Antibody variants against an archaeal acylphosphatase

The target is acylphosphatase from Archaea: MKKSVRAYITGTVQGVFFREFIREKAEACGVKGYVRNLDDGRVEVWIEGNNKEVKEMLEACKEGPQHASIRRMDLLEEKYQGFKEFKVITI

We start from this antibody Fv, with each chain numbered sequentially: VH: QVQLVQSGAEVKKPGASVKVSCKAFGYTFTIYAIHWVRQAPGQGLEWVGWIVISLGFTNYAQKFQGRVTMTRDTSISTAYMELSRLRSDDTAVYYCARSDYTTWYFDIWGQGTMVTVSS VL: DIQMTQSPSSVSASVGDRVTIACRASESINNYLNWYQQRPGKAPQLLIYAASKLQSGVPSRFSGSGSGTDFTLTINSLQPEDFATYYCQQTLPFPFTFGGGTKLEIK

In silico complex, binder last:
């Protein structure tokens, strides 16, 4: 069963390597969706996959790369969108 | 109507484990989180962690990392907290409480489960 | 971890009085602050969320204010059922920490 989840991540998360870390983990977990910076300093990660893939991806987001600090993660469950790849959005 | 009902009081020896249950009634269990909060006798409230019910995804306070496991069984609308390697300072009332995943206010609380750890 | 400091730790008051309870966060938590009431022997109950929003079913004599680091719970015209312990809680970063509590007692 496919799940679709948006995660809003607060912390030291808008550095140059954070979104690339997320992309690498998304590919390793086999999830689709995107990652982007928000104007308020949070990062949005939209994650689609089966329950195991989504859970593994959220664990990776919680851990973060070596120099990131993840202080808060808000989650919204969404209807399945059908993303075909995982993108880094730069705007 | 909307309520959380917890399992009964437990008496344990140091080094043992305890598993507390929290059964949900009157709402869609899978669209919320369950938090666990404890209160030592005469003391304040201490957050232990949460579990996102639909995913089984957990987050624990660092103090409990490695000793606590939070699980759920969606078929019976029940969340669980297991605390291992019990010490006397784990003696407390353990509450479950629900929240959504964005605002994190705890609008429904269980009645509490007393866990006493004594030799 | 964010430390939440409540003051006073206890207060003695009479029915009909106005009581103010303060809560200070060790760093800014914007408006991510909740207030709970705990009557003796009972589970906590939500009163105020998002610093100032009244939970459904809570009497209007309760109000919350503040943002950033300094927050206040005010109870106007105390009633007999208001004698309880009050806790603030921050929900910005994990772990979600509580204040030490303020016990409101009958004078």
């Amino acid at each position: 069963m496919k799940k679709s989840v948006r995660a809003y991540i607060t912390g030291t998360v808008q550095g140059v390597f954070f979104r690339e870390f997320i992309r690498e983990k998304a590919e390793a977990c086999g999830v689709k969706g995107y990652v982007r910076n928000l104007d308020d300093g949070r990062v949005e990660v939209w994650i689609e996959g089966n329950n195991k893939e989504v859970k593994e991806m959220l664990e990776a987001c919680k851990e973060g790369p070596q120099h990131a600090s993840i202080r808060r993660m808000d989650l919204l469950e969404e209807k399945y969108q059908g993303f075909k790849e995982f993108k880094v959005i730069t705007i | 109507q909307v309520q959380l009902v917890q399992s009964g009081a437990e008496v344990k020896k140091p080094g043992a484990s305890v598993k507390v249950s929290c059964k949900a009634f009157g709402y869609t269990f899978t669209i919320y989180a369950i938090h666990w909060v404890r209160q030592a006798p005469g003391q304040g409230l201490e957050w232990v962690g949460w579990i996102v019910i639909s995913l089984g995804f957990t987050n624990y306070a660092q103090k409990f990392q490695g000793r606590v496991t939070m699980t759920r069984d969606t078929s019976i609308s029940t969340a669980y907290m297991e605390l291992s390697r019990l010490r006397s300072d784990d003696t407390a009332v353990y509450y479950c409480a629900r929240s959504d995943y964005t605002t994190w206010y705890f609008d429904i609380w269980g009645q509490g489960t007393m866990v006493t750890v004594s030799s | 971890d964010i430390q939440m400091t409540q003051s006073p730790s206890s207060v003695s008051a009479s029915v009909g009085d106005r009581v103010t309870i303060a809560c200070r966060a060790s760093e800014s938590i914007n408006n991510y602050l909740n207030w709970y009431q705990q009557r003796p022997g009972k589970a906590p109950q939500l009163l105020i969320y998002a610093a100032s929003k009244l939970q459904s079913g809570v009497p209007s004599r309760f109000s919350g204010s503040g943002s950033g680091t300094d927050f206040t719970l005010t109870i106007n015209s105390l009633q007999p059922e208001d004698f309880a312990t009050y806790y603030c809680q921050q929900t910005l970063p994990f772990p979600f920490t509580f204040g030490g509590g303020t016990k409101l007692e009958i004078k």

All structures and effects on binding here come from a computer model, and none has been measured.

1. We begin with S to Q at heavy position 54, which is predicted to be strongly deleterious. The serine hydrogen-bonds to target E77, whereas with glutamine the antibody cannot be placed reliably on the target. Glutamine can also form hydrogen bonds, so its extra length may be the difficulty.

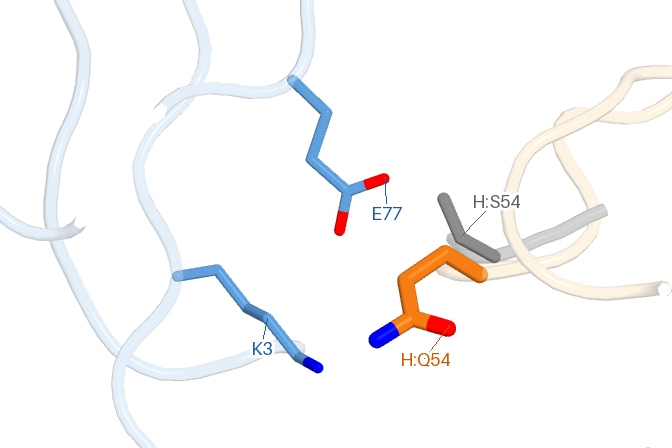
S to Q at heavy position 54, with the old side chain gray, the new one orange, and target K3 and E77 blue. Each close-up shows one of several predicted models, with close polar atoms joined by dashes; the text counts only contacts that most of the models share.

2. Next we pair L to F at heavy position 55 with E to K at light position 27, and predicted affinity falls. The leucine rests against target V54, and the glutamate forms a salt bridge with target R71. The variant's binding geometry is uncertain. Charge repulsion or the larger ring could be responsible, and the starting design remains the current lead.

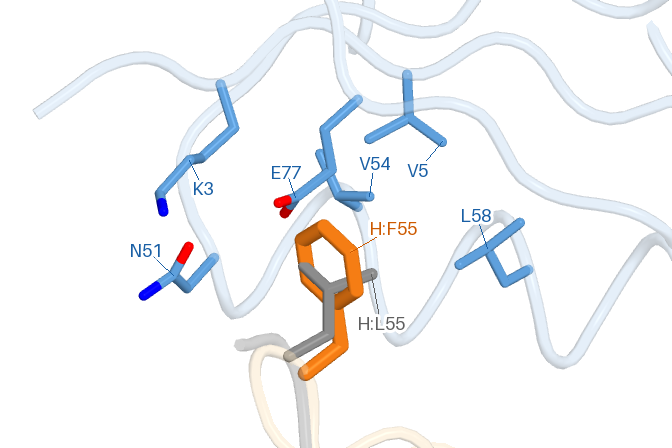
L to F at heavy position 55, with target K3, V5, N51, V54, L58 and E77.

3. With P to S at light position 93, predicted affinity rises. Proline lies against target R71, and serine keeps that contact while adding a hydrogen bond to it. This plausibly outweighs the loss of a backbone hydrogen bond from light L92 to target R72. We carry the serine forward.

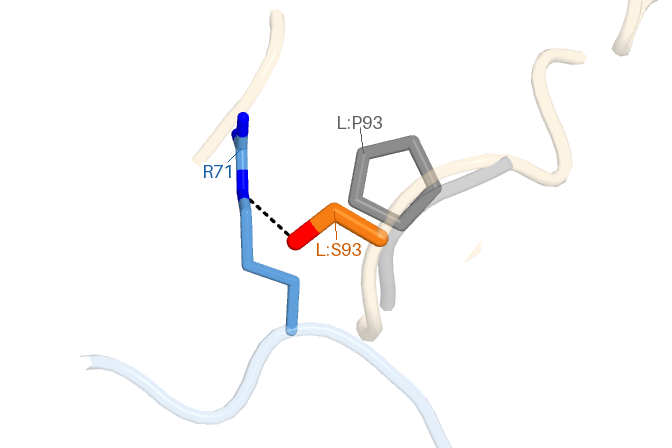
P to S at light position 93, beside target R71.

4. L to W at light position 92 is expected to give a weaker binder than the current lead. Leucine only grazes target R71 and R72, while tryptophan presses against target T10 and R71. The added contact does not explain the decline, though a bulky, rigid ring may sit awkwardly in this loop.

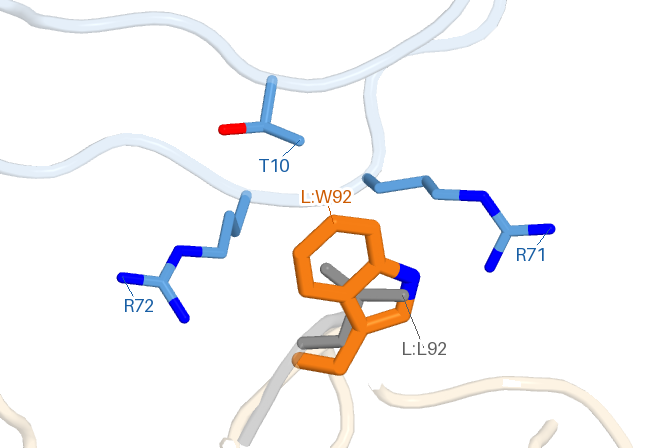
L to W at light position 92, with target T10, R71 and R72.

5. For F to K at heavy position 57, predicted affinity falls sharply. The phenylalanine nestles against L58, E59 and K62 on a target helix and M73 on a target strand. With lysine, no dependable arrangement of the complex emerges. A flexible, charged side chain is probably a poor substitute for that flat, nonpolar ring.

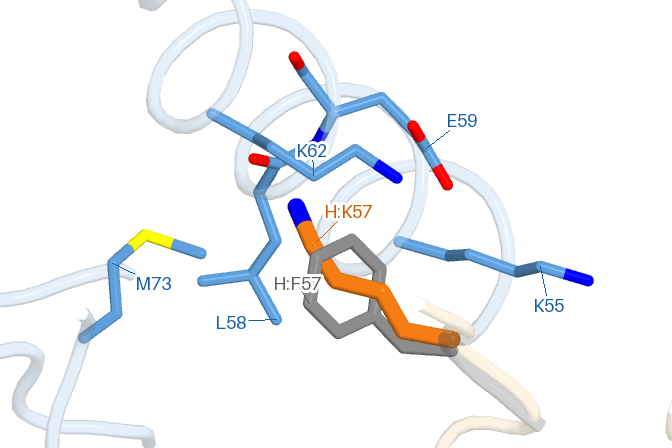
F to K at heavy position 57, overlaid on the earlier design's pose, with target K55, L58, E59, K62 and M73.

6. E to S at light position 27 is predicted to be deleterious. The salt bridge to target R71 disappears, and the short, neutral serine finds no lasting contact. Because this replacement comes alone, it suggests that the charge pair contributes.

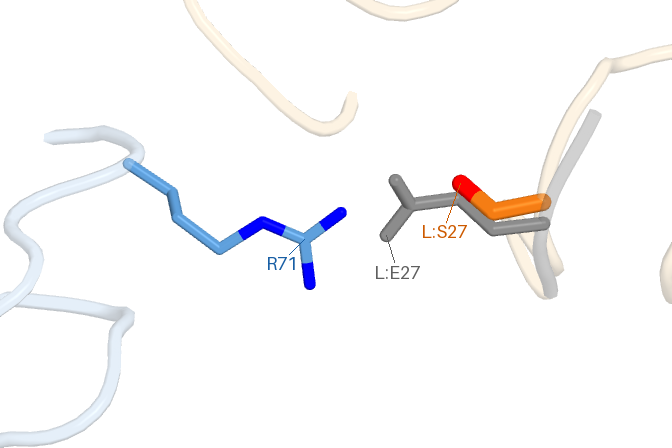
E to S at light position 27, beside target R71.

7. F to R at light position 94 is expected to make a much weaker binder. The phenylalanine shares a backbone-to-backbone hydrogen bond with target R71 and leans on target R72. The variant has no reliable placement, perhaps because it brings another positive charge toward two arginines.

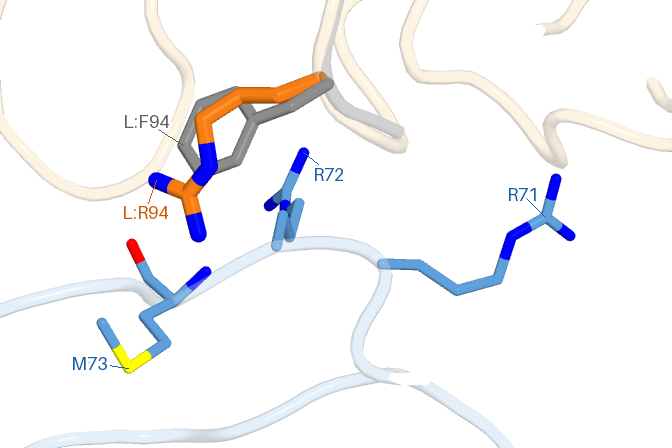
F to R at light position 94, overlaid on the earlier design's pose, with target R71, R72 and M73.

8. Y to L at heavy position 101 is predicted to be strongly beneficial. In this third heavy loop, both residues pair their backbone with target L75 and sit against it. Elsewhere, the backbone of heavy G56 gains a hydrogen bond to target K55. The local contacts leave the gain unexplained, although shedding the large ring may let the antibody settle better. This becomes the current lead.

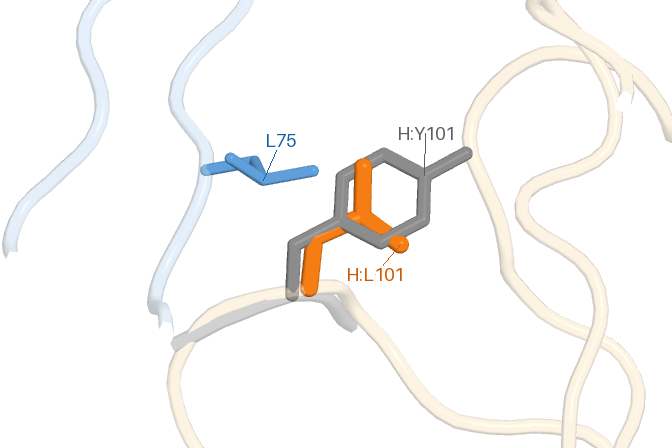
Y to L at heavy position 101, beside target L75.

9. Now we combine S to N at heavy position 54 with Y to F at light position 32, and predicted affinity falls steeply. In the current lead, the serine hydrogen-bonds to target E77 and, through its backbone, to target K3. Asparagine still bonds to both, and phenylalanine keeps the tyrosine's contact with target R72. However, heavy L55 loses its packing against target K3, and heavy F57 against target L75. A larger residue at position 54 may disturb the second heavy loop, but the missing tyrosine hydroxyl could also matter.

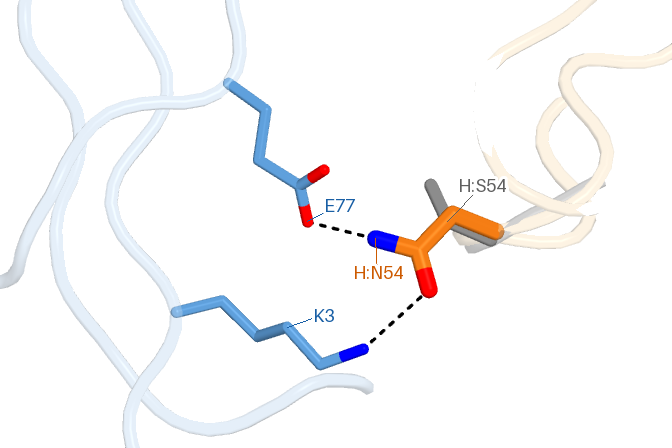
S to N at heavy position 54, with target K3 and E77.

10. Together, I to T at heavy position 31 and L to G at heavy position 101 are predicted to be strongly deleterious. Neither residue at position 31 consistently touches the target. Glycine retains the backbone bond to target L75 without the leucine's packing, while heavy L55 gains contact with target V5. We might suspect that glycine makes the loop too flexible, though this trial does not isolate it.

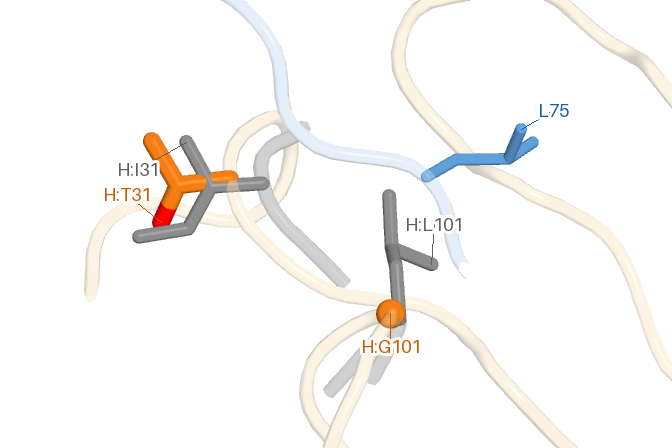
L to G at heavy position 101 and I to T at heavy position 31, with target L75.

11. After T to H at light position 91, we expect a far weaker binder. Either residue makes a backbone hydrogen bond to target R72. The losses appear elsewhere: heavy G56 no longer bonds to target K55, and heavy F57 parts from target M73 and L75. The larger histidine may shift how the two antibody chains meet the target.

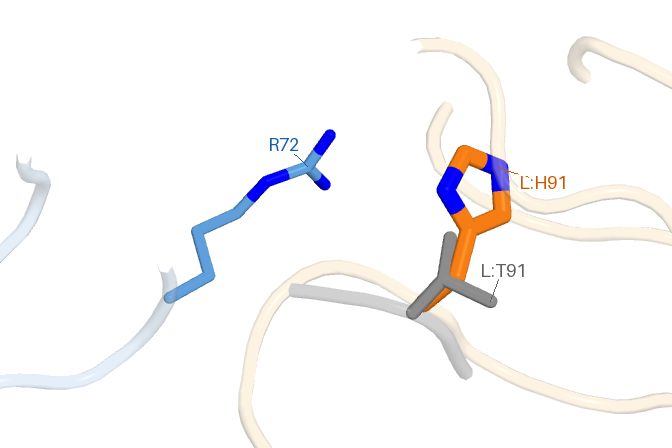
T to H at light position 91, beside target R72.

12. This trial joins L to G at heavy position 101 with Y to D at light position 32, and predicted affinity drops a long way. Glycine keeps only the backbone bond to target L75, and aspartate trades the tyrosine's packing against target R72 for a salt bridge. Heavy L55 and W104 gain some packing, but heavy T102 loses its hold on target R72 and L76, and heavy G56 its bond to target K55. The new charge pair apparently cannot offset the losses, which we cannot assign to one replacement.

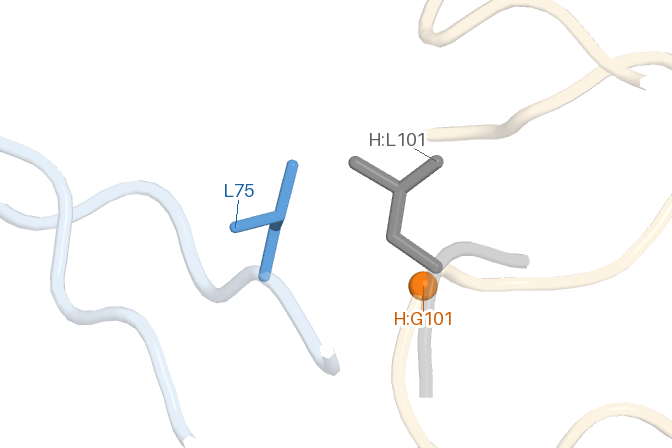
L to G at heavy position 101, beside target L75.

13. F to L at heavy position 57, along with W to S at heavy position 104, is predicted to be highly deleterious. Leucine reaches target L58 and E59 but gives up the ring's contacts with target K62, M73 and L75. Serine loses the tryptophan's hydrogen bond to target D74 and merely brushes target R72. Heavy V52 picks up target L75, while heavy G56 and T102 lose contact with target K55 and D74, respectively. Either smaller side chain may leave the interface underfilled.

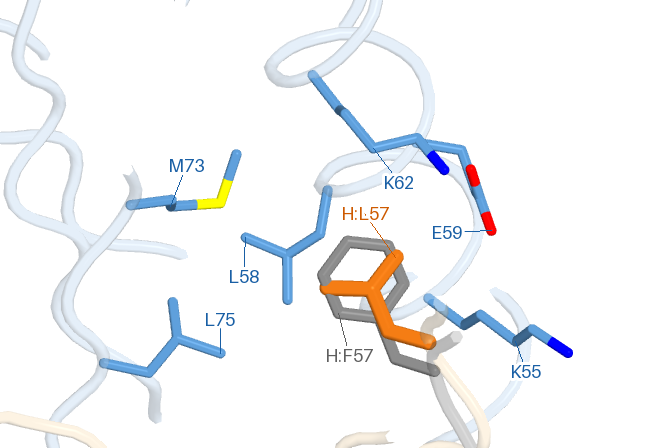
F to L at heavy position 57, with target K55, L58, E59, K62, M73 and L75.

14. With G to D at heavy position 56 and L to P at heavy position 101, we expect a stronger binder. Aspartate keeps the backbone hydrogen bond to target K55 and adds a salt bridge to it. Proline preserves the backbone pairing with target L75 but not the leucine's packing, and heavy L55 now lies against target V5 and L75. The charge pair, a stiffer loop, or both may help. Both replacements enter the current lead.

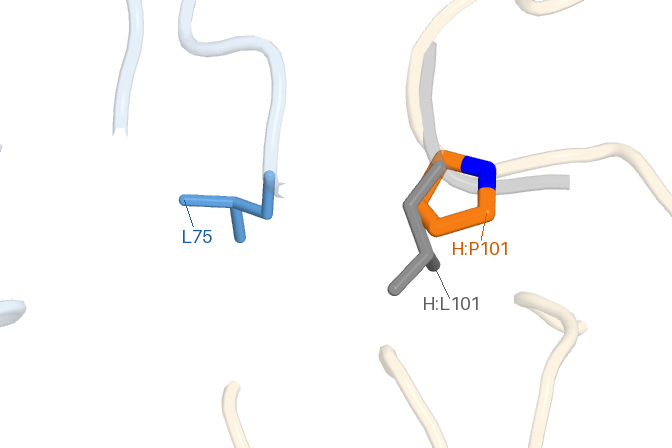
L to P at heavy position 101, beside target L75.

15. On changing F to W at heavy position 57, predicted affinity falls sharply. Tryptophan keeps all the phenylalanine's partners, reaches target K55 and hydrogen-bonds to target E59. Heavy V52 and W104 also gain contacts. Yet heavy D56 loses its salt bridge to target K55, heavy L55 its packing against target L75, and heavy T102 its backbone bond to target R72. The bigger ring seems to fit only at the expense of other interactions.

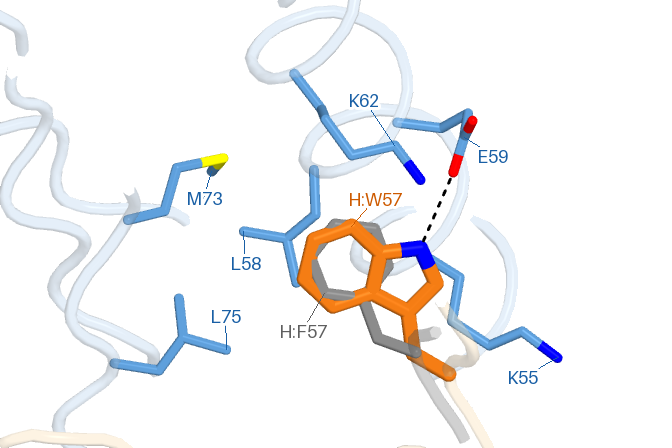
F to W at heavy position 57, with target K55, L58, E59, K62, M73 and L75.

16. P to D at heavy position 101, paired with Y to H at light position 32, is predicted to be strongly deleterious. Proline pairs with the backbone of target L75, and tyrosine rests on target R72, but the variant's placement is too uncertain to read contacts from. Aspartate may be repelled by the nearby target D74, or histidine may cover the arginine less well.

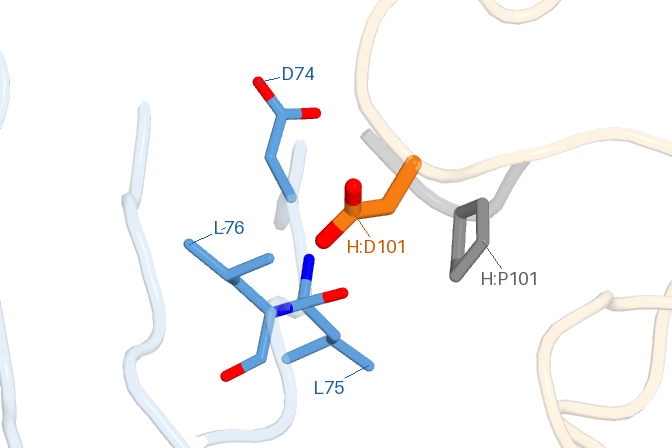
P to D at heavy position 101, overlaid on the earlier design's pose, with target D74, L75 and L76.

17. L to M at light position 92 is predicted to be neutral. Like leucine, methionine only skims target R71 and R72, and it adds a faint contact with target T10. Light S93 loses its hydrogen bond to target R71 without evident cost, so that bond may not be the whole reason serine helps. The current lead stays as it is.

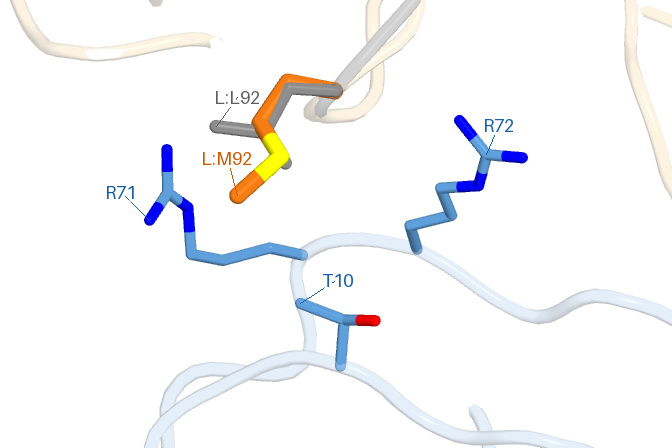
L to M at light position 92, with target T10, R71 and R72.

The best design overall comes from trial 14 and is expected to be a much stronger binder than the start. It carries G to D at heavy position 56, Y to P at heavy position 101 and P to S at light position 93, and its interface is modelled with confidence.

Here is its sequence: VH: QVQLVQSGAEVKKPGASVKVSCKAFGYTFTIYAIHWVRQAPGQGLEWVGWIVISLDFTNYAQKFQGRVTMTRDTSISTAYMELSRLRSDDTAVYYCARSDPTTWYFDIWGQGTMVTVSS VL: DIQMTQSPSSVSASVGDRVTIACRASESINNYLNWYQQRPGKAPQLLIYAASKLQSGVPSRFSGSGSGTDFTLTINSLQPEDFATYYCQQTLSFPFTFGGGTKLEIK

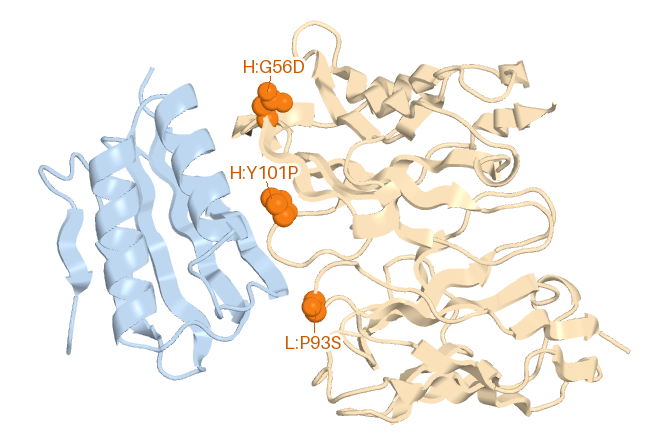
The whole final complex, with the target pale blue, the binder pale orange, and side chains that differ from the start as orange spheres.

So what does this target want from a binder? The predictions favor backbone pairing along its strand, from light F94 to target R71 and from heavy position 101 to target L75, with heavy T102 and W104 adding hydrogen bonds in between. At heavy position 101 they favor leucine over tyrosine, and favor proline further when it comes with heavy D56, an acid facing target K55. Against the target helix they prefer phenylalanine at heavy position 57, and near target E77 a small serine at heavy position 54. Around target R71 and R72, the favored light chain has acidic E27, small polar T91 and S93, and aromatic Y32 and F94, with leucine or methionine at position 92.

The predictions disfavor positive charge at heavy position 57 or light position 94, loss of the acid at light position 27, and extra bulk at heavy positions 54 and 57 or light positions 91 and 92. Glycine and aspartate at heavy position 101 also look unfavorable, though we see them only alongside other replacements. Throughout, an added contact needs weighing against what the rest of the modelled interface gives up.